Nanobody design against a DUF7508 domain-containing protein

Target, a DUF7508 domain-containing protein from Alphaproteobacteria: MSGLGIREAWRPFNQEAISELSAVLGVYEIGNSTGETLRIGYAGGRSLFGLRSELVDLLNASVPDGCCFRVECNMQYMSRWKELLMDHVARHGSIPPLNPPEDATNIGQLGQRVRGEQL

Starting nanobody, numbered sequentially along the chain: EVQLVESGGGLVQPGGSLRLSCAASGYTFSKYDHGWYRQAPGKGREFVAAIDTLLFTRYADSVKGRFTISRDNSKNTVYLQMNSLRAEDTAVYYCAADIYRGYRELYWGQGTQVTVSS

The two are predicted to dock like this:
């Protein structure tokens, strides 16, 4: 059990639970019904409603039924997001299945020494 | 093409009222959050108010109780009702749309001038 993850308990991924969120910045996870991480994301400082808006958008997209979410208010959201995502890759070998594929490229930019063999 | 067109600005005396409108086109208006910012001469752009797709609202402390943001999805329009106007409310008011989901800049309108002067 890693202590690096988001510490809040999972909540049902639905409009009622999202409506309880304030307009704060930070990171989030989407999990399946057994708590397995499906997506790790963030809401940055240019967002009008922060994590609330990000999660509303995801709820209206094609996310599987029975999902859960959790959030962490964090003004260092970029560093925290990369930490969570890199930890997930270290443990599972890939980014979460519902993350945009370009997220793997973004963390690859930070780990250029890992990609040095491409030369 | 995304467009935001503000209107309703003008000259008003202290204590007066104005209603700003922002007509949006080129995207699905109802899917996105919108807001108002303002910029006084020689200052940075500051947040005024925002409204999300569930009609939850936020206001800068300086305008709470005096300004009301609203939206009409059937008209692709966001509004700012400004009451009890003060000289310090003098600024160019910009409509903003959060169509890039917080990763990028808000999309901005051209602005409308509000001048509060006796």
């Amino acid at each position: 059990m890693s202590g690096l993850g988001i510490r809040e308990a999972w909540r049902p991924f639905n409009q009622e639970a999202i409506s309880e969120l304030s307009a704060v910045l930070g990171v989030y996870e989407i999990g399946n019904s057994t708590g397995e991480t499906l997506r790790i994301g963030y809401a940055g400082g240019r967002s009008l409603f922060g994590l609330r808006s990000e999660l509303v958008d995801l709820l209206n997209a094609s996310v599987p039924d029975g999902c859960c979410f959790r959030v962490e208010c964090n003004m260092q959201y970029m560093s925290r997001w990369k930490e969570l995502l890199m930890d997930h890759v270290a443990r599972h070998g890939s980014i979460p299945p519902l993350n945009p594929p370009e997220d793997a490229t973004n963390i690859g930019q930070l780990g250029q020494r890992v990609r040095g063999e491409q030369l | 093409e995304v467009q935001l067109v503000e209107s309703g600005g003008g000259l008003v005396q202290p204590g007066g009222s104005l209603r700003l409108s922002c007509a949006a086109s080129g995207y699905t208006f109802s899917k996105y959050d919108h807001g108002w910012y303002r910029q006084a001469p020689g200052k940075g752009r500051e947040f005024v108010a925002a409204i999300d797709t569930l009609l939850f609202t936020r206001y800068a402390d300086s305008v709470k109780g005096r300004f009301t943001i609203s939206r009409d999805n059937s008209k692709n329009t966001v509004y700012l009702q400004m009451n009890s106007l003060r000289a310090e409310d003098t600024a160019v008011y910009y409509c903003a749309a959060d169509i890039y989901r917080g990763y990028r800049e808000l999309y901005w309108g051209q602005g409308t001038q509000v001048t509060v002067s006796s």

Every structure and binding effect described here is predicted by computation, not measured.

Round 1. The starting design receives K31R+F56L+D98N+Y103R. In CDR2, F56 packs against target F49 and R52, and in CDR3, D98 lies against target L48 and hydrogen-bonds to its backbone. K31 only grazes target D57, as Y103 does target Y42 and E54. Predicted binding is stronger, and all four swaps carry forward. N98 adds a hydrogen bond to the target's R46 backbone, plausibly because an amide can donate where a carboxylate cannot. Binder R104 gains contacts with target R46 and S47 and a salt bridge to E54, while binder R101 loses its bridge to target D57. R31 and L56 keep the old contacts, and R103 sits near the like-charged target R46, so not every swap need be helping.

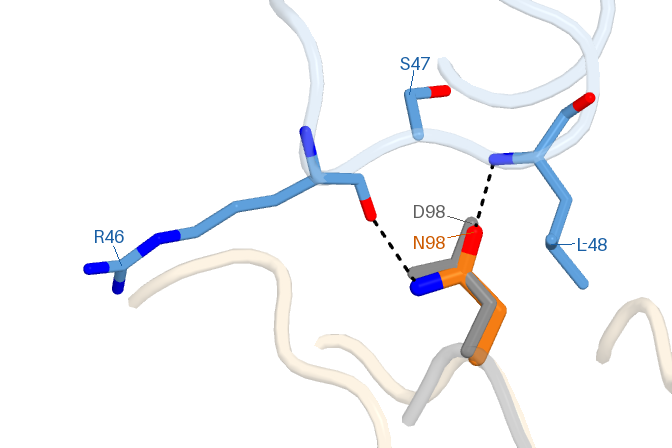
D98N beside target R46, S47 and L48, with the old side chain gray, the new one orange and target residues blue. Dashes in these pictures mark polar contacts in a single prediction; the description keeps to bonds found in a majority of the models.

Round 2. D33T+D52G+R58Y+R103V alters all three CDRs. D33 contacts target L48, F49 and S53. D52 and R58 both touch target F49, the first also pairing with target R52 and the second bonding to the L48 backbone. R103 is near target R46. The variant is predicted to bind far more weakly than the best design so far and is dropped. No reliable pose emerges, perhaps because several polar anchors disappear together.

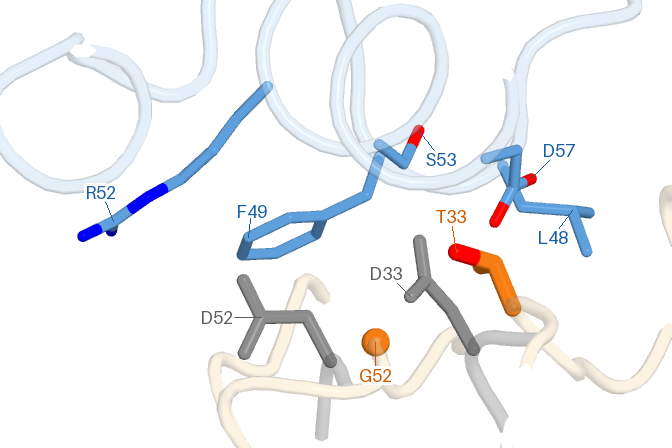
D33T and D52G with target L48, F49, R52, S53 and D57.

Round 3. D33W+D52W+N98W+R104Y introduces four aromatics. D33, D52 and N98 meet the target around L48 and F49, while R104 forms salt bridges with target E54 and D57. Predicted binding is much weaker, so the set is discarded. The model cannot place this binder with confidence. Crowding and lost charge pairs are both plausible causes.

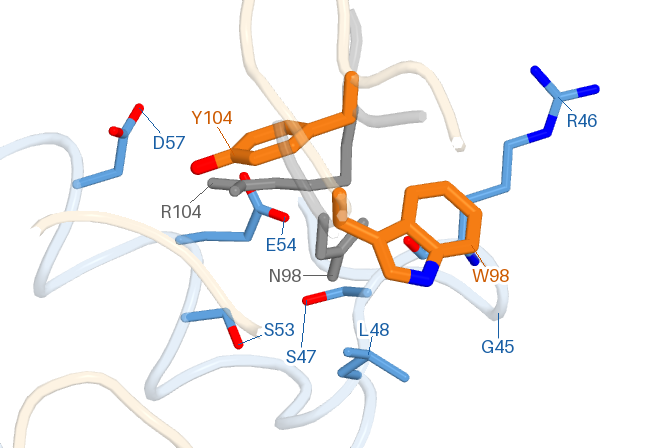
R104Y and N98W laid onto the earlier design's pose, near target R46, S47, L48, E54 and D57.

Round 4. R58F+N98L replaces two residues that hydrogen-bond to the backbone of target L48. The pair is predicted to diminish binding sharply and is not kept. There is no trustworthy pose to inspect, but neither new side chain can hydrogen-bond, which suggests that hydrophobic contact alone does not satisfy this target loop.

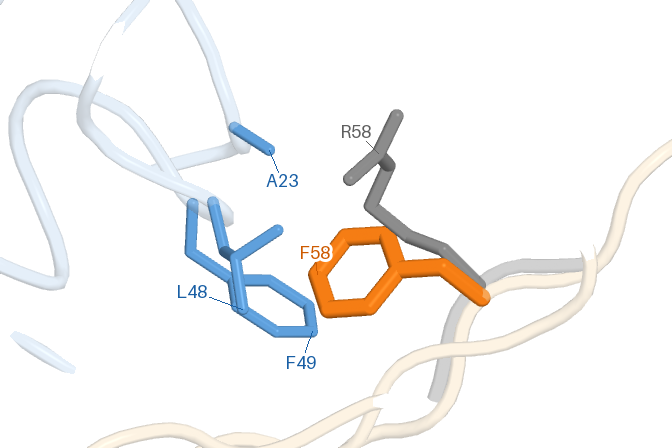
R58F laid onto the earlier design's pose, beside target A23, L48 and F49.

Round 5. E105D shortens a CDR3 side chain that forms a salt bridge with target R46. The design is predicted to bind more weakly, and E105 stays. The bridge survives, but the pose shifts: binder R31 and Y32 reach target N60, while binder L54 loses target Q15 and V56, and binder L56 loses target R52. Holding the bridge with a shorter arm may pull CDR2 out of place.

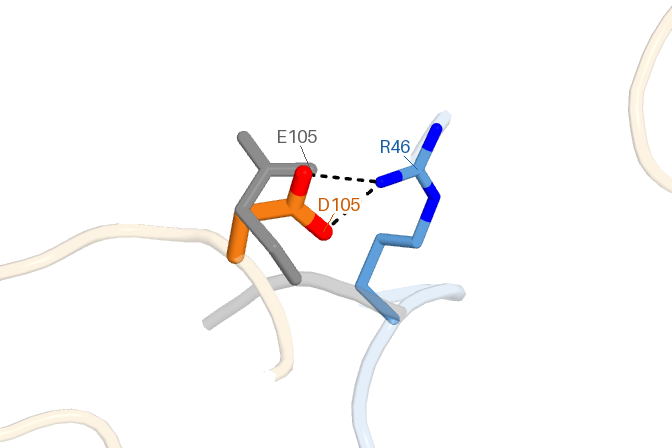
E105D next to target R46.

Round 6. In R31F+Y32P+D52E+R104Y, the two CDR1 residues being replaced only brush target D57. D52 pairs with target R52, and R104 with target E54 and D57. Predicted binding is far weaker, and the swaps are abandoned. With no dependable pose, the cause is uncertain. Tyrosine again removes the charge at 104, and proline could distort CDR1.

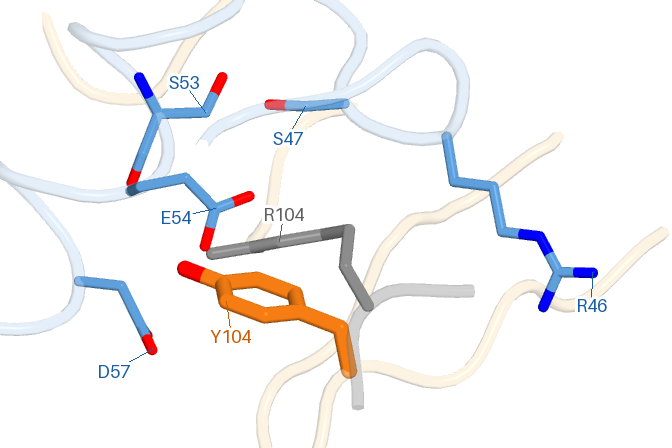
R104Y laid onto the earlier design's pose, among target R46, S47, S53, E54 and D57.

Round 7. Y32N is tried alone, at a CDR1 position with only marginal contact to target D57. The swap is predicted to boost binding and joins the best design so far. N32 has no lasting target contact. Binder Y100 now rests against target D57, while binder D33 loses target L48 and binder R104 loses its R46 contact and E54 bridge. Removing the ring may let CDR3 settle differently, but the contacts do not clearly explain the gain.

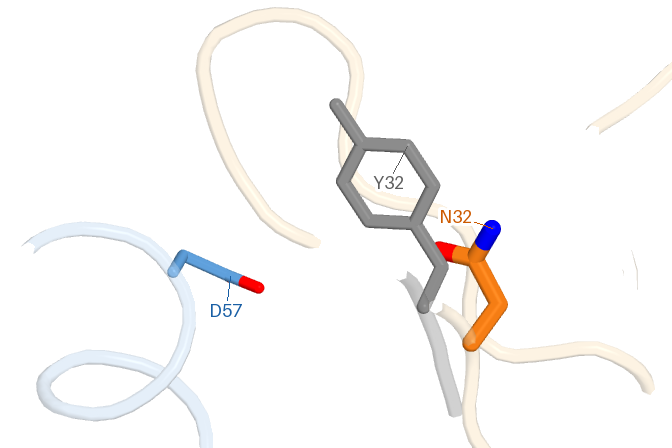
Y32N near target D57.

Round 8. Y100R+R104K changes two CDR3 residues facing the target's acidic helix. Y100 lies against target D57, and R104 bridges to that residue while touching target S47. The variant is predicted to bind more tightly, and both swaps are retained. R100 forms salt bridges with target E54 and D57, and K104 preserves the arginine's contacts. The added positive charge is a likely reason, although the two swaps are not tested separately.

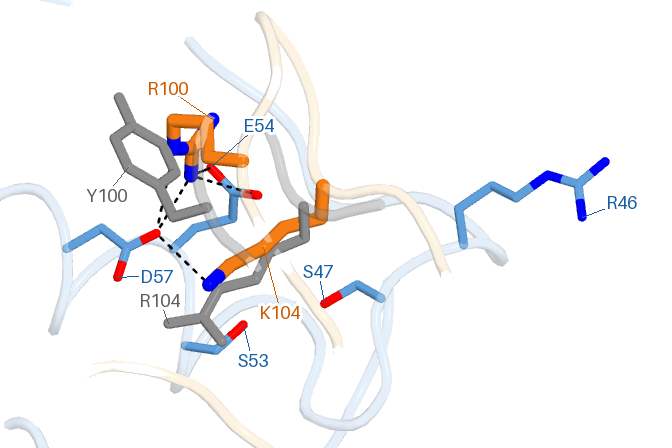
R104K and Y100R with target R46, S47, S53, E54 and D57.

Round 9. R100F puts an aromatic ring in place of the arginine that pairs with target E54 and D57. Predicted binding is much weaker, so R100 remains. F100 packs against target D57 and L58 but loses both bridges. New links from binder G102 to target R39 and from binder R103 to target D103 do not compensate. This patch appears to reward charge over aromatic packing.

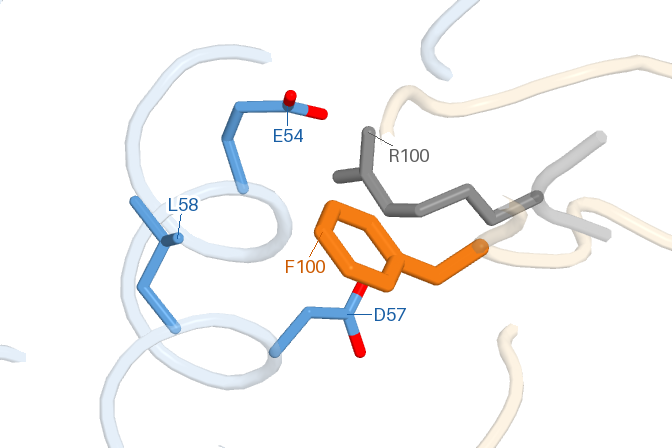
R100F beside target E54, D57 and L58.

Round 10. D33Y enlarges a CDR1 residue that sits against target F49. This is predicted to diminish binding greatly, and the aspartate is kept. Y33 still touches F49, adds target S53 and hydrogen-bonds to target D57, while binder L54 loses target Q15. The added contacts do not account for the result, though the ring may be too bulky for this central site.

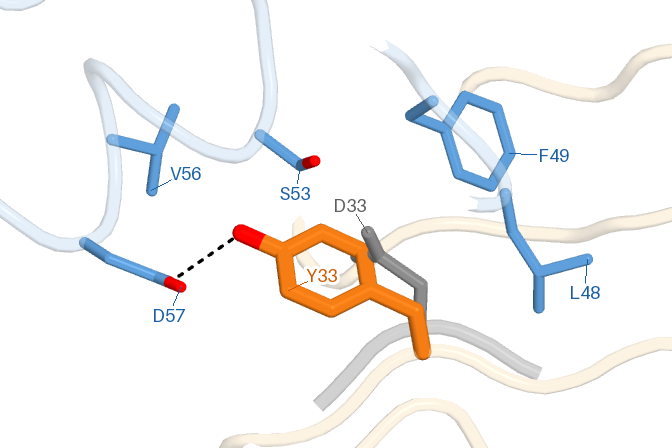
D33Y with target L48, F49, S53, V56 and D57.

Round 11. L54E places a charge in CDR2, where the leucine nestles among target Q15, S19, R52 and V56. Predicted binding is weaker, and the swap is set aside. The binder's new glutamate touches only Q15 and forms no bridge to target R52. Lost nonpolar packing is the probable cost.

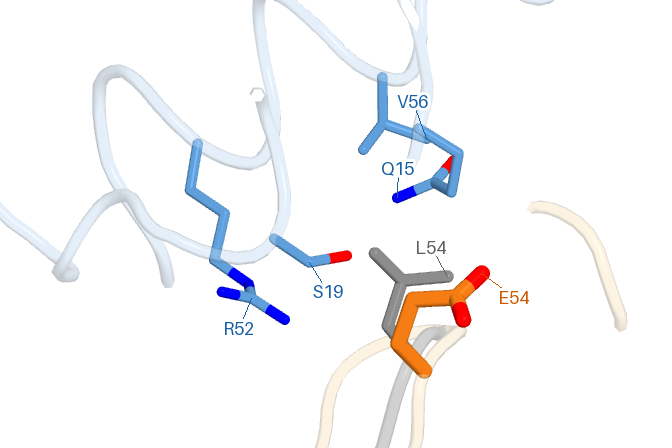
L54E near target Q15, S19, R52 and V56.

Round 12. H34M+L54W+N98D+E105D combines two peripheral positions with two well-connected ones. H34 and E105 skim target L48 and R46, respectively. L54 occupies the patch around target V56, and N98 bonds to the target backbone at R46 and L48. The combination is predicted to bind more weakly and goes no further. W54 adds target I18 and L59 but loses R52. D98 gives up the R46 hydrogen bond, and binder K104 loses target S47 and D57. These CDR3 losses may outweigh any benefit from tryptophan, whose own effect is unresolved.

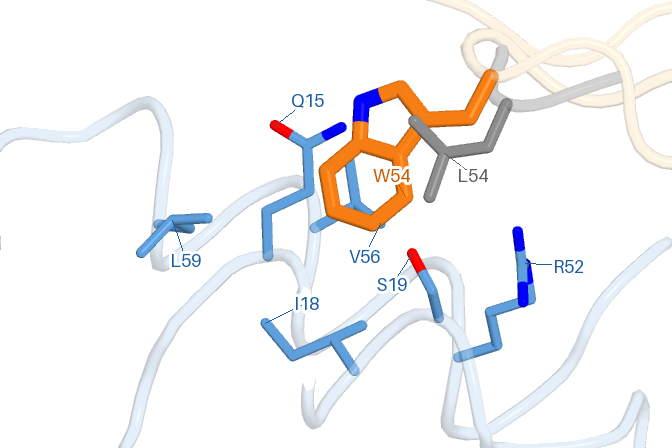
L54W among target Q15, I18, S19, R52, V56 and L59.

Round 13. K104E reverses the charge of a residue that touches target S47 and pairs with target D57. Predicted binding becomes far weaker, and lysine stays. E104 hydrogen-bonds to target S47 and S53, but lies close to the target's acidic E54 and D57. Repulsion in place of a salt bridge most likely explains the drop.

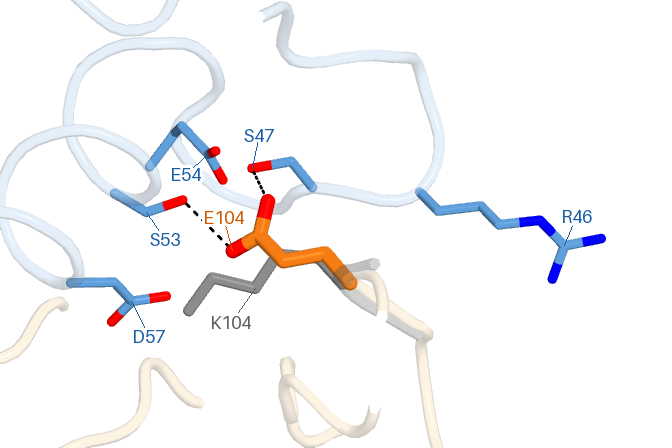
K104E with target R46, S47, S53, E54 and D57.

Round 14. N98E+L106I changes two CDR3 residues that pack against target L48, with N98 also making its two backbone hydrogen bonds. The pair is predicted to diminish binding and is rejected. E98 keeps the bond to L48 but not the one to target R46. I106 leaves L48, binder A50 loses it too, and binder K104 loses target S47. Either swap could be loosening the hold on this loop.

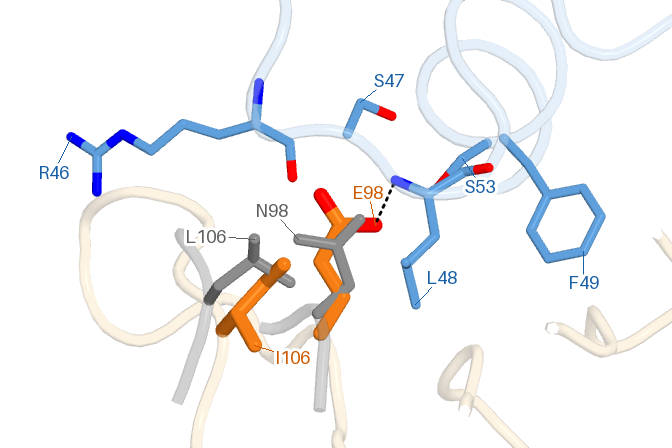
N98E and L106I around target R46, S47, L48, F49 and S53.

Round 15. D33V+I51M+N98W+E105W spans the three CDRs. D33 packs against target F49, and N98 grips the target loop from R46 to L48. I51 and E105 make only glancing contact with target F49 and R46. This variant is predicted to bind much more weakly and is discarded. Its placement is too uncertain to interpret, although it shares with round 3 the loss of D33 and a bulky tryptophan at 98.

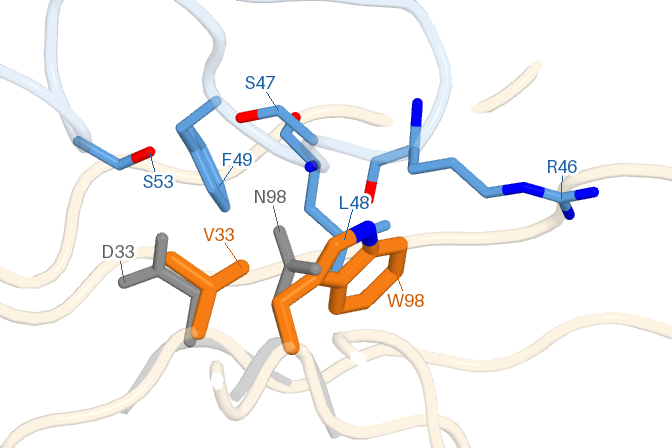
N98W and D33V laid onto the earlier design's pose, near target R46, S47, L48, F49 and S53.

Round 16. N98D alone restores the starting residue where asparagine bonds to the backbone of target R46 and L48. Predicted binding is weaker, so N98 is retained. D98 keeps the L48 bond but loses the R46 one. Both it and binder K104 lose target S47, while binder D33 regains target L48. Because the two side chains are similar in size, this points to the amide's hydrogen-bond donor and suggests that D98N contributed in round 1.

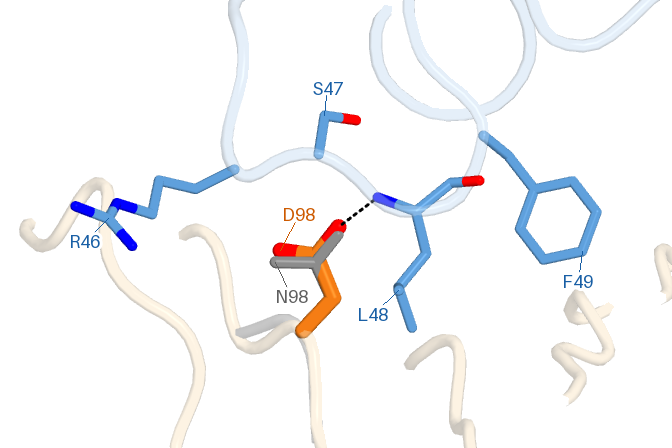
N98D beside target R46, S47, L48 and F49.

Round 17. R58F, now on its own, replaces an arginine that lies against target A23 and F49 and bonds to the L48 backbone. The design is predicted to bind more weakly, and the swap is dropped. F58 finds no stable target contact, and binder A50 loses target L48. Arginine's reach and hydrogen bonding seem to supply what the ring cannot.

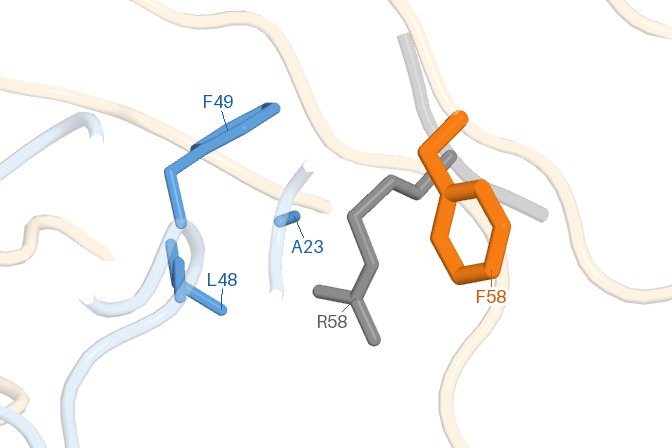
R58F near target A23, L48 and F49.

Round 18. I51V+D52Y alters neighbors in CDR2. I51 hardly reaches target F49, whereas D52 packs against it and pairs with target R52. Predicted binding is far weaker, and neither swap is kept. V51 makes no consistent contact, and Y52 touches target F49, R52 and S53 without the salt bridge. The pose moves, costing binder A50 its L48 contact, binder L56 its F49 contact and binder R58 its backbone bond. Trading the charge pair for bulk is a plausible cause, though it is not isolated.

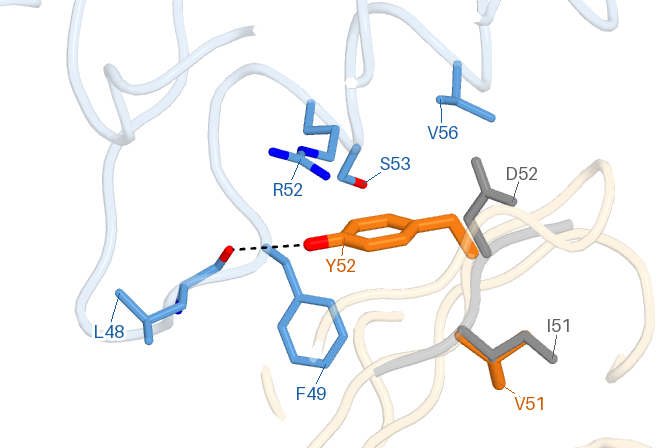
D52Y and I51V with target L48, F49, R52, S53 and V56, the old binder laid onto the new pose.

The best design overall is the one from round 8, carrying K31R+Y32N+F56L+D98N+Y100R+Y103R+R104K. It is predicted to bind far more tightly than the start, with moderate confidence in the modelled interface.

Final sequence: EVQLVESGGGLVQPGGSLRLSCAASGYTFSRNDHGWYRQAPGKGREFVAAIDTLLLTRYADSVKGRFTISRDNSKNTVYLQMNSLRAEDTAVYYCAANIRRGRKELYWGQGTQVTVSS

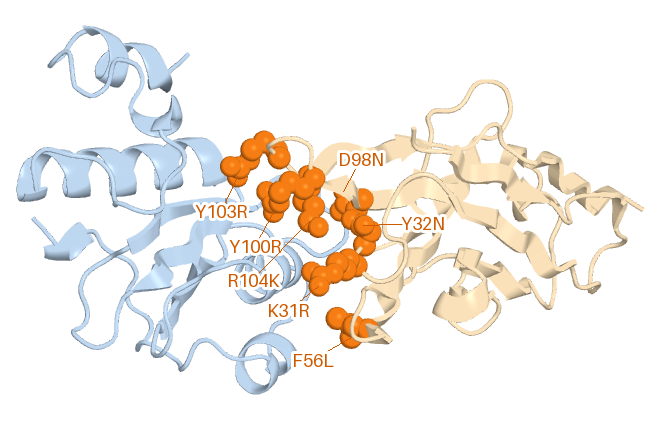
The final complex, with the target pale blue, the binder pale orange and side chains that differ from the start as orange spheres.

The predictions favor a binder that surrounds target L48 and F49 with close packing and hydrogen-bonds to the backbone of their loop. Binder Y37, A50 and L106 cover L48, while binder D33, A50, D52, L56 and R58 meet F49. The backbone bonds come from asparagine at binder position 98 and arginine at 58. Along the target's helix, the predictions favor matched charges: R100 and K104 on the binder facing target E54 and D57, and the binder's D52 facing target R52. Binder position 54 suits a nonpolar residue such as leucine against target Q15, S19 and V56, and position 32 does better with asparagine than tyrosine.

The changes to avoid, by these predictions, are acids at binder positions 54, 98 and 104, a shorter acid at 105, and aromatic replacements at 33, 58 and 100. Every variant that replaces binder D52 also fares badly, though always alongside other swaps. Extra contacts are a poor guide on this target when they cost a salt bridge or a backbone hydrogen bond.